# A nanobody against a Sel1 repeat family protein

The target was a Sel1 repeat family protein from Bacteroidaceae.

Target sequence: MADPQYQNQKAYEYGKALGLCGKGQAALVHGNYKEAFDAFEEAMKLENAEAMFFIGVCCELGMGVNVNHELAKECYSLGSQYGSINAKQAIERINQNGFWPATDQTRQNFRNALKMQIEIQGNAAMMNRNFNNSNQSNSTKDYGACPNCHGTGRCTMCAGRGEWKDNNGIYHDCSICHGGGQCPSCHGSGKLR

Starting nanobody, numbered sequentially like the target: QVQLVESGGGLVQAGGSLRLSCAASGFTGYVWRMEWYRQAPGKEREGVAGIYNSGHGTRYADSVKGRFTISRDNAKNTVYLQMNSLKPEDTAVYYCNVPEWERITDPINYWGQGTQVTVSA

In silico complex, binder last:
């Protein structure tokens, strides 16, 4: 944990998982559900929290996998523990309103919301959009928070610390924020500009 | 040949302490968390505490917060439950649970045989 090589390996895995999650999102937009599901599973193995959310959605809506509400809830719970706001909000939605019906319309609504997010803000921003509103009449309520840090303003890799201290008491910079501790997307504000 | 071996249960007076262990072996798939559950006579099994991979934290039932501590020794693949300030209502069989996934669509939940904790007034 204190080893600079460990920090570089974590940064590499983080970037690879982000790319895999982005690949899954692109496949999902194009309706290539099996390809999307496989990419998300690969990203999940590298601990990408949003991939855990997207697997939950695939299970809830039957995209690349049979509908499985129990597995969807497990994936949302896992994603929430790993820091996915979308996964946490999915749990809250299900508790209040139940599962979305697995129809072509709900799948298309979700894909439309995802496509819009990709076109406007890129893959990292998708982690901060509340996709749980895609099947509601008012989907614009969450537009103020930075999509990368979920409103915290802090670098998600180091949780705002900017550094870590090895067993010999030597400090090392976080490889994502390079010591600043600030979210690279909003530069510490926690908000869309 | 997945094995979960619980130990550390026993009879203890109210206010006392016990430390449960769950030694896990034989997993070939992905294991994201290890959890403790308990089941008192006549009640449904309930979650007590959970620990996720390093850096992702711990969870506790409200009824045990501040009294129980879950920890993990990754080298031994063993999870511990330190139970302090025990109350008669903590009396139950305590189970270790580990979900394992080869593919996320085919999870297998492994349970230990359980260890009895009895807290006398």
């Amino acid at each position: 944990m204190a080893d600079p090589q460990y920090q570089n390996q974590k940064a590499y895995e983080y970037g690879k998982a982000l790319g895999l999650c982005g690949k899954g999102q692109a496949a999902l937009v194009h309706g290539n559900y099996k390809e999307a599901f496989d990419a998300f599973e690969e990203a999940m193995k590298l601990e990408n929290a949003e991939a855990m959310f997207f697997i939950g959605v695939c299970c809830e809506l039957g995209m690349g996998v049979n509908v499985n509400h129990e597995l969807a809830k497990e994936c949302y719970s896992l994603g929430s523990q790993y820091g996915s706001i979308n996964a946490k909000q999915a749990i809250e939605r299900i508790n209040q309103n139940g599962f979305w019906p697995a129809t072509d319309q709900t799948r298309q609504n979700f894909r439309n919301a995802l496509k819009m997010q990709i076109e406007i803000q890129g893959n990292a921003a998708m982690m901060n959009r509340n996709f749980n509103n895609s099947n509601q009449s008012n989907s614009t309520k969450d537009y103020g928070a930075c999509p990368n840090c979920h409103g915290t303003g802090r670098c998600t890799m180091c949780a705002g610390r900017g550094e870590w201290k090895d067993n010999n008491g030597i400090y090392h910079d976080c490889s994502i924020c390079h010591g600043g501790g600030q979210c690279p997307s909003c530069h510490g504000s926690g908000k869309l500009r | 040949q997945v094995q979960l071996v619980e130990s550390g249960g026993g009879l203890v007076q109210a206010g006392g302490s016990l430390r449960l262990s769950c030694a896990a072996s034989g997993f070939t798939g992905y294991v994201w968390r290890m959890e403790w559950y308990r089941q008192a006579p006549g009640k449904e099994r309930e979650g007590v505490a959970g620990i996720y991979n390093s850096g992702h934290g711990t969870r506790y039932a409200d009824s045990v917060k501040g009294r129980f501590t879950i920890s993990r020794d990754n080298a031994k693949n063993t999870v511990y439950l330190q139970m302090n300030s025990l109350k008669p209502e903590d009396t139950a069989v305590y189970y270790c649970n580990v979900p394992e996934w080869e593919r996320i669509t085919d999870p297998i939940n492994y349970w230990g045989q359980g260890t009895q904790v009895t807290v006398s007034a």

All structures and binding changes here came from a model's predictions, and none was measured.

## Contacts across the three loops

We began with N53F/R103L/I104V. The binder's Asn53, in CDR2, hydrogen-bonded to the target's Glu47 and Tyr82. In CDR3, Arg103 formed a salt bridge with the target's Glu41, while Ile104 lay against its Phe37, Glu41, Met44, Ile55 and Cys75. Applied to the starting design, our first incumbent, these mutations were predicted to disfavor binding strongly. The model could not place the variant reliably. Lost polar contacts or looser packing may have mattered, but no single mutation could be blamed.

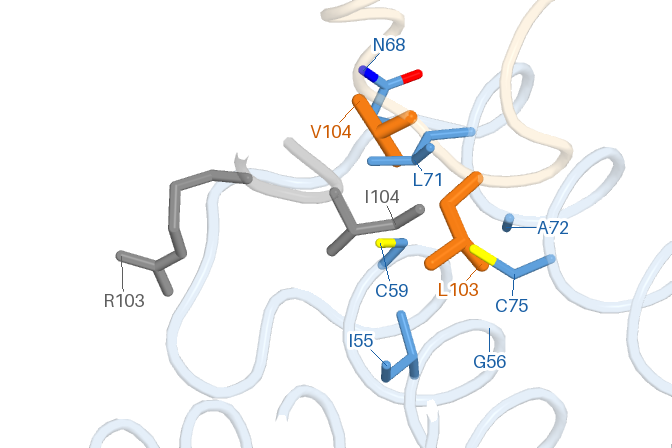
I104V and R103L on the earlier pose near the target's Ile55, Leu71 and Cys75, with old side chains gray, new ones orange and target residues blue. Dashes in these pictures mark polar contacts in a single prediction; the text counts only contacts that most of the models share.

Next came Y30P in CDR1, where tyrosine rested against the target's Lys45. This variant was thought to leave the binder far less able to bind, and no dependable pose emerged. Proline removed the aromatic ring and restricted the backbone, either of which could have unsettled the loop.

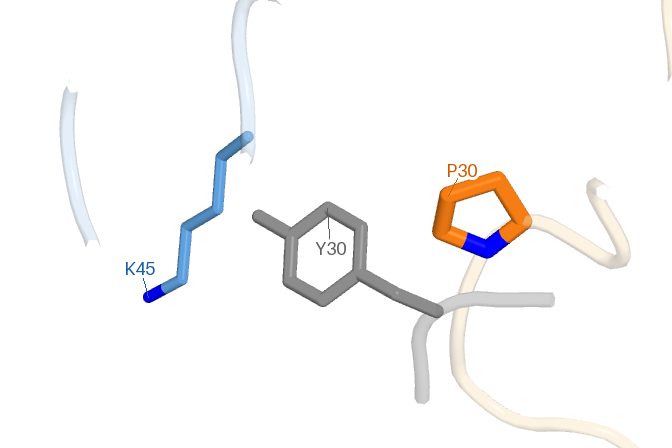
Y30P on the earlier pose, beside the target's Lys45.

## Along CDR3

N109S changed a residue with no lasting target contact. The variant was predicted to be a much weaker binder than the incumbent, again with an uncertain placement. The contacts did not explain this, though Asn109 may have supported the loop's shape.

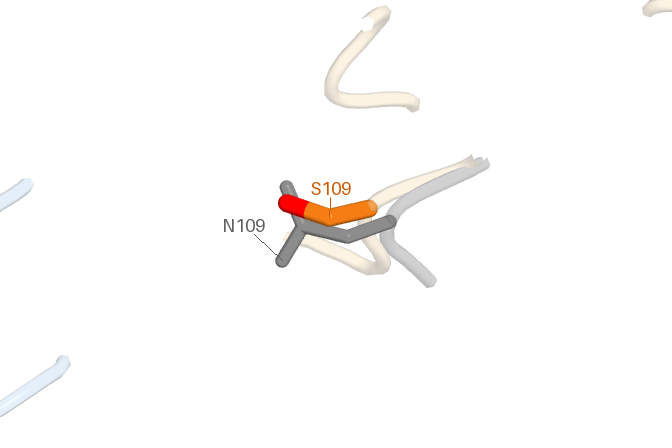
N109S on the earlier pose, with no target residue near enough to draw.

Its neighbor, mutated in I108K, also stood clear of the target. Predicted binding was essentially unchanged, so the incumbent stayed. Lysine made no steady contact either, and probably had room for its charge away from the interface.

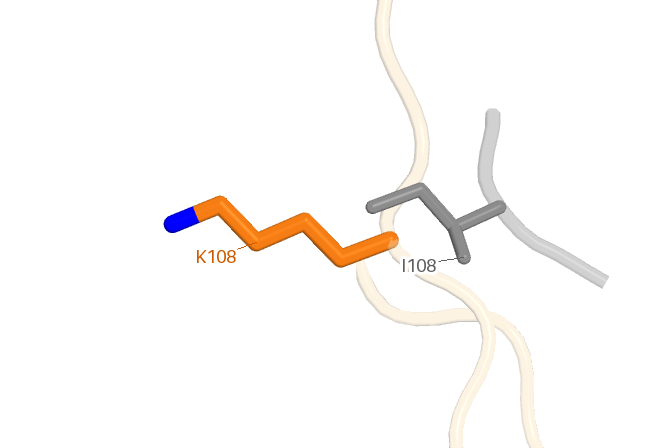
I108K, with no target residue within drawing range.

## Around the target's Lys45

Round five combined G29N/Y30F/P99V. Of the binder residues replaced, only Tyr30 touched the target consistently, at Lys45. Predicted binding went up, and this became the incumbent. Phe30 kept that contact, while Asn29 and Val99 made no steady ones. The pose shifted, and the binder's Trp32 and Tyr52 gained hydrogen bonds to the target's Glu74. That better seating may have explained the gain, but the mutations were not tested separately.

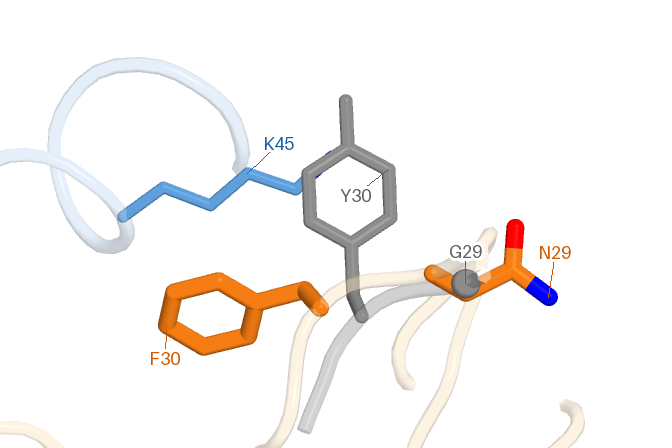
Y30F and G29N near the target's Lys45, with the old binder laid onto the new pose.

F30W then enlarged the ring lying against the target's Lys45. Modelling suggested poorer binding. Tryptophan still reached Lys45, but the binder's Thr58 lost its backbone hydrogen bond to the target's Gln81, and Thr105 left the target's Phe37. The extra bulk may have strained the fit elsewhere.

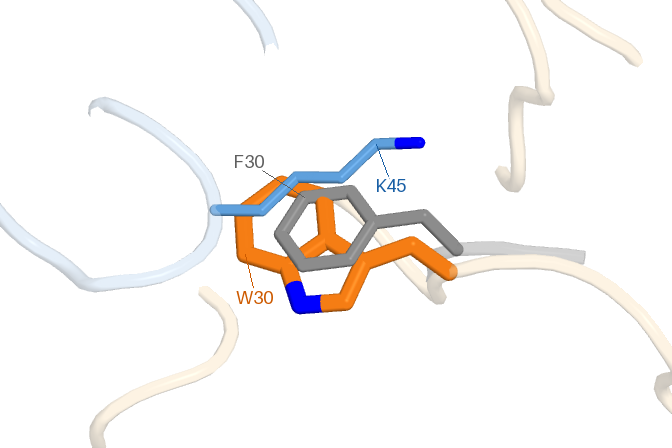
F30W beside the target's Lys45.

F30R exchanged that same phenylalanine and its Lys45 contact for a positive side chain. Applied to the incumbent, it was predicted to disfavor binding sharply. Arginine found no stable partner, the pose moved, and the binder's Trp32 and Tyr52 lost their hydrogen bonds to the target's Glu74. Losing the ring probably mattered, perhaps compounded by repulsion from the lysine.

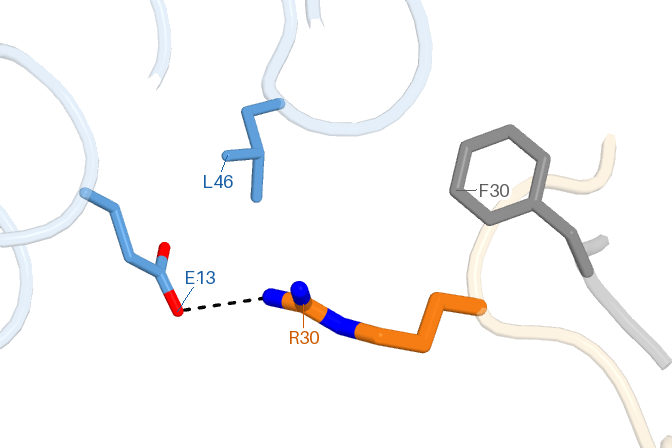
F30R with the target's Glu13 and Leu46, the old binder laid onto the new pose.

## CDR2 and the neighboring CDR1 contact

I51V trimmed a CDR2 residue that had no regular contact with the target. The variant was thought to leave the binder better able to bind, and it took over as incumbent. Valine made no steady contact either, so the reason was unclear; it may have subtly adjusted the packing beneath the loop.

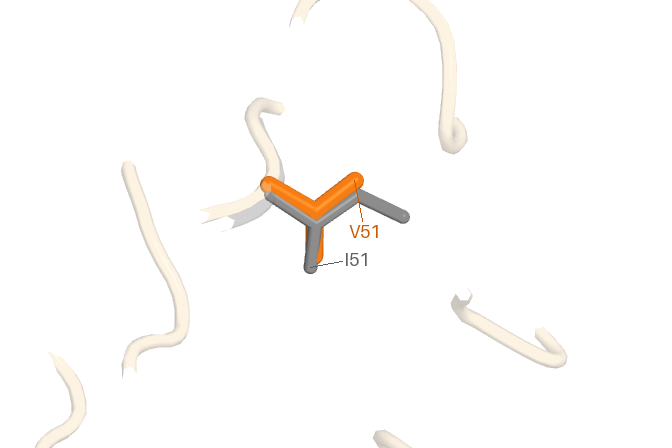
I51V, with no target residue close enough to show.

N53K followed, at an asparagine that by now had no steady target contact. This variant was a weaker predicted binder than the incumbent. Lysine hydrogen-bonded to the backbone of the target's Lys45 and touched Glu47, while its own backbone bonded to the target's Tyr82. However, the binder's Trp101 left the target's Met44. The new contacts apparently did not repay the cost of accommodating a long, charged chain.

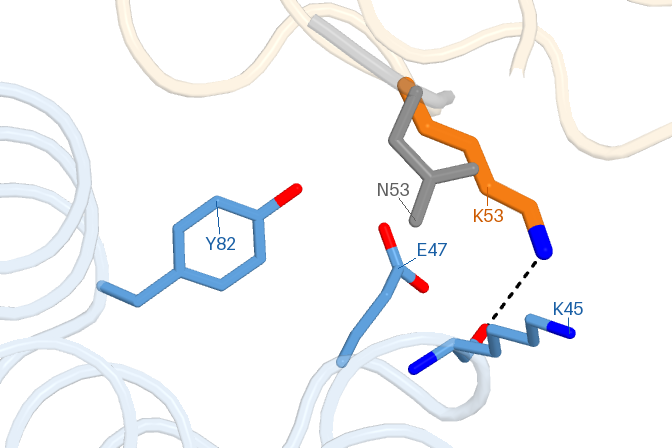
N53K among the target's Lys45, Glu47 and Tyr82.

With F30E, we returned to the ring resting on the target's Lys45. Predicted binding afterward was greatly reduced. Despite its opposite charge, glutamate made no lasting contact, and the binder's Trp32 and Arg59 lost their polar links to the target's Glu74. Since both charges had fared badly here, the site seemed to favor a ring lying along the lysine's hydrocarbon stem.

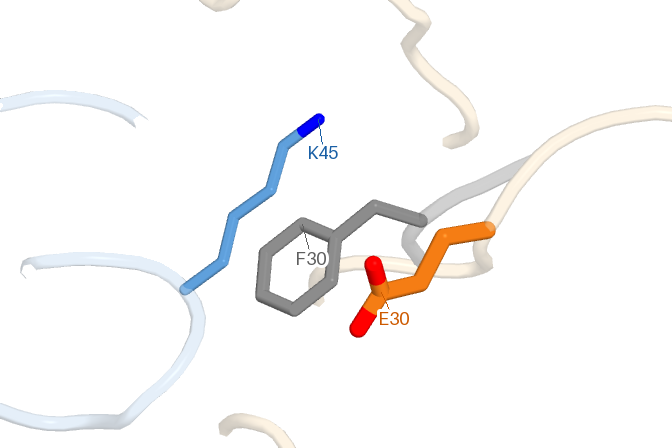
F30E near the target's Lys45.

N53Q lengthened the binder's unengaged asparagine by one carbon. Computed binding went up, giving us a new incumbent. Glutamine hydrogen-bonded to the backbone of the target's Met44 and leaned on Glu47, and the binder's Ser54 gained a backbone hydrogen bond to Glu47. The binder's Trp32 lost its bond to the target's Glu74, and Trp101 left Met44, but a neutral amide with extra reach apparently outweighed those losses.

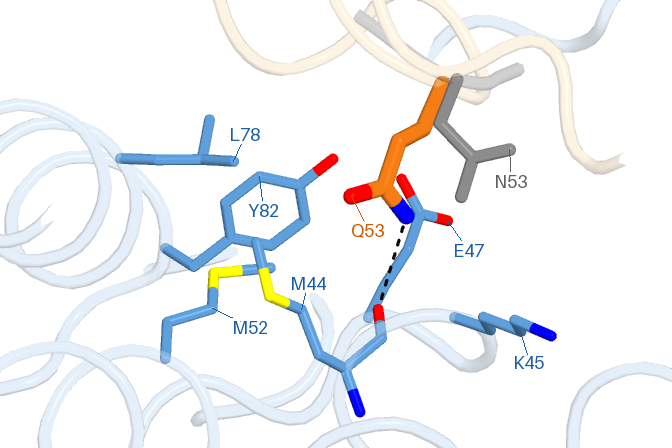
N53Q near the target's Met44, Glu47 and Tyr82, with the old binder laid onto the new pose.

Q53H put a ring in place of the amide touching the target's Met44 and Glu47. The prediction suggested poorer binding. Histidine only grazed Glu47 and missed the Met44 bond, while the binder's Ser54 lost its backbone bond to Glu47. The stiffer side chain probably could not reproduce glutamine's geometry.

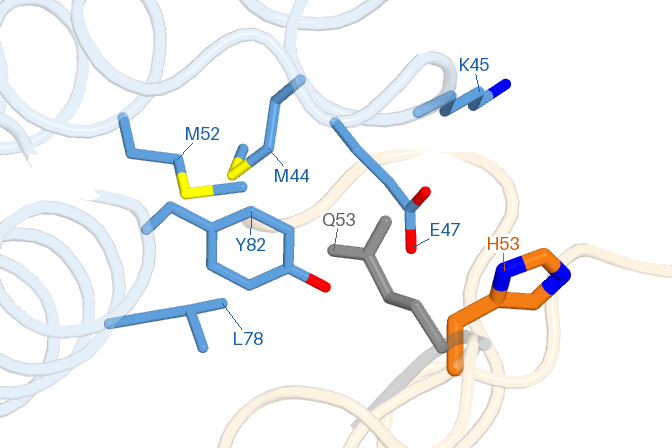
Q53H among the target's Met44, Glu47 and Tyr82.

## The target's Phe37 pocket and Glu47 loop

I104Y changed the CDR3 isoleucine that now nestled among the target's Phe37, Glu41, Met44 and Leu71, with a backbone hydrogen bond to Glu41. Applied to the incumbent, it was expected to disfavor binding severely. No reliable complex emerged, plausibly because a broad ring with a hydroxyl fitted poorly in this largely hydrophobic pocket.

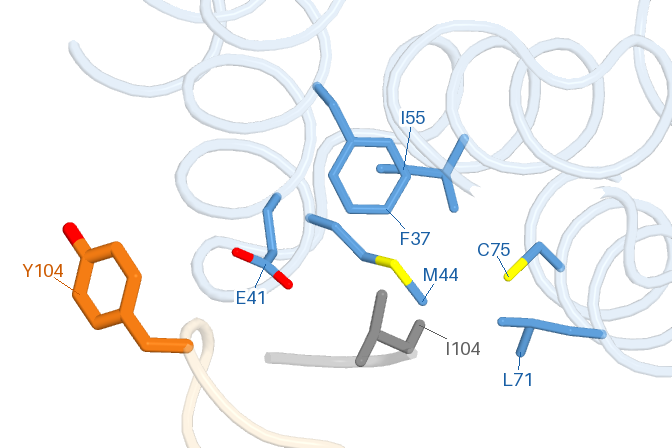
I104Y on the earlier pose, among the target's Phe37, Glu41, Met44 and Leu71.

S54E replaced a CDR2 serine that hydrogen-bonded to the target's Glu47 through both backbone and side chain. The variant was thought to be less able to bind. Glutamate merely brushed the target's Tyr6, and the binder's Gln53 lost its bond to the target's Met44. Repulsion from Glu47 was a likely cause.

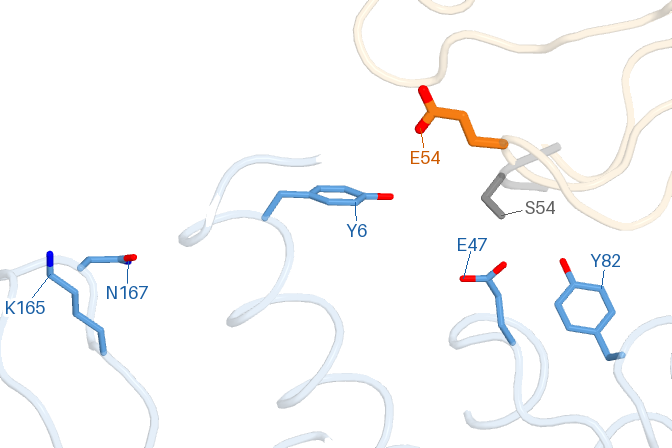
S54E near the target's Tyr6, Glu47 and Tyr82.

I104M offered the pocket between the target's Phe37 and Leu71 a flexible chain in place of isoleucine. It was predicted to be a far weaker binder than the incumbent, and its position on the target was unresolved. Hydrophobicity alone seemed insufficient; isoleucine's compact, branched shape probably mattered.

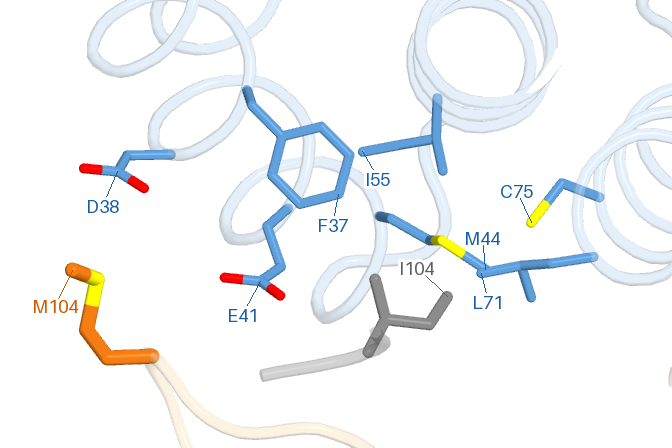
I104M on the earlier pose, near the target's Phe37, Met44, Ile55 and Leu71.

I104W swapped that same pocket-filling isoleucine for the largest side chain. Modelled binding was drastically reduced, with no trustworthy pose. Tryptophan was probably too bulky, which again pointed to a strict shape requirement.

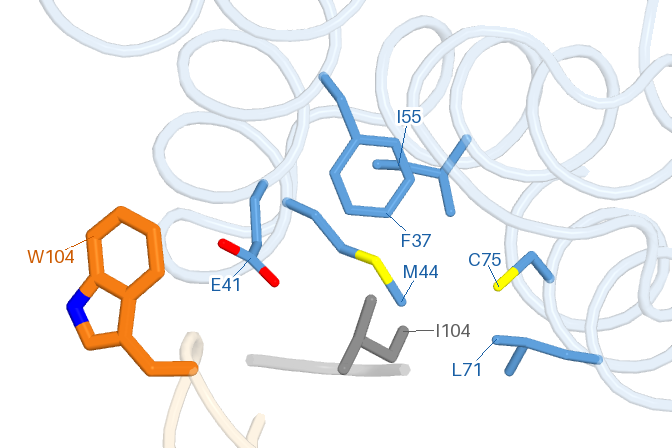
I104W on the earlier pose, near the target's Phe37, Met44 and Leu71.

S54R put a positive charge where serine had bonded to the target's Glu47. Predicted binding stayed about level, and we kept the incumbent. Arginine formed salt bridges with the target's Glu13 and Glu47, but also approached its Lys10, and the binder's His56 lost a bond to the target's Gln81. Gains and costs may have cancelled.

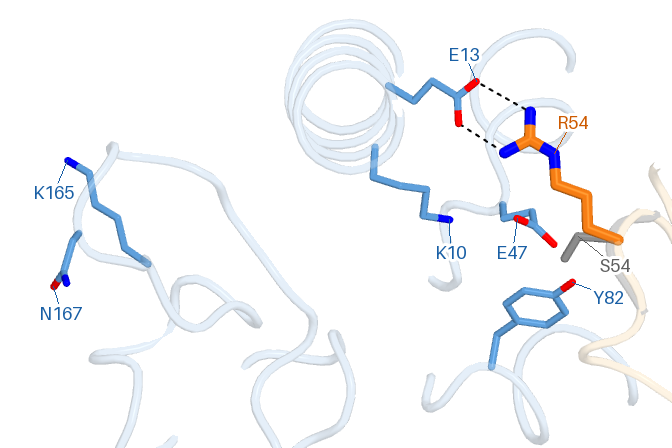
S54R among the target's Lys10, Glu13 and Glu47.

Then came F30Y/Y52V/S54H. The binder's Phe30 lay on the target's Lys45, Tyr52 hydrogen-bonded to Glu74 and covered Leu78, and Ser54 held Glu47. Modelling suggested much poorer binding. Tyr30 still touched Lys45 and His54 bonded to Glu47, but Val52 retained only the Leu78 contact, and the binder's Gln53 let go of both its partners. Losing Tyr52's hold on Glu74 was a plausible cause, though this round could not isolate it.

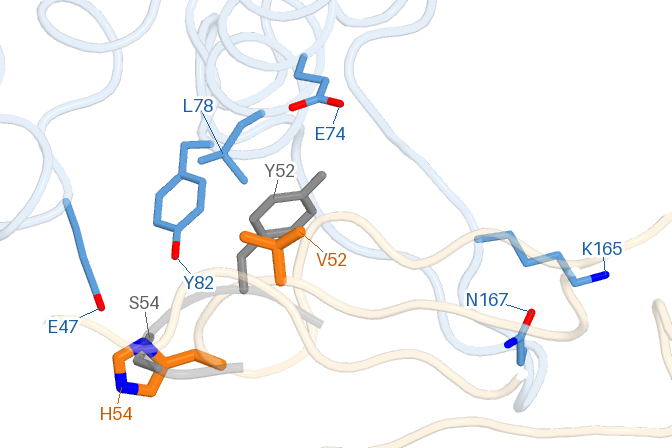
Y52V and S54H near the target's Glu47, Glu74, Leu78 and Tyr82.

## The whole interface

The best design carried G29N/Y30F/I51V/N53Q/P99V. It had a confidently modelled interface and was predicted to bind far better than the start.

Final sequence: QVQLVESGGGLVQAGGSLRLSCAASGFTNFVWRMEWYRQAPGKEREGVAGVYQSGHGTRYADSVKGRFTISRDNAKNTVYLQMNSLKPEDTAVYYCNVVEWERITDPINYWGQGTQVTVSA

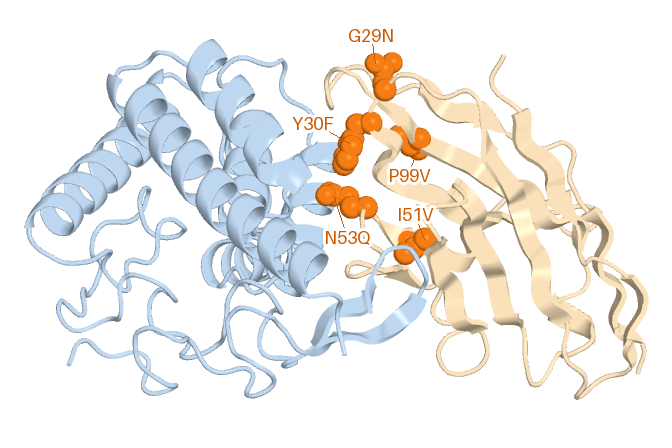
The final complex, with the target pale blue, the binder pale orange and side chains that differ from the start as orange spheres.

So what did this target want? The predictions favored a compact, branched isoleucine at binder position 104, in the pocket by the target's Phe37, Met44 and Leu71. They favored a modest aromatic ring at 30 against Lys45, a neutral glutamine at 53 reaching Met44's backbone, and a hydrogen-bond donor at 54 facing Glu47, where serine sufficed. Valine was preferred to isoleucine at 51, without an evident direct contact.

Around these, the best model placed the binder's Trp32 and Tyr52 over the target's Glu74 and Leu78, and Trp101 against Glu41 and Lys45. The binder's Arg33 and Arg59 paired with Glu74, and Arg103 with Asp38 and Glu41, although none of these residues was tested alone.

The predictions argued against aromatic rings or methionine at 104; proline, tryptophan or either charge at 30; lysine or histidine at 53; and glutamate at 54. They also favored keeping Asn109, even though it made no steady contact with the target.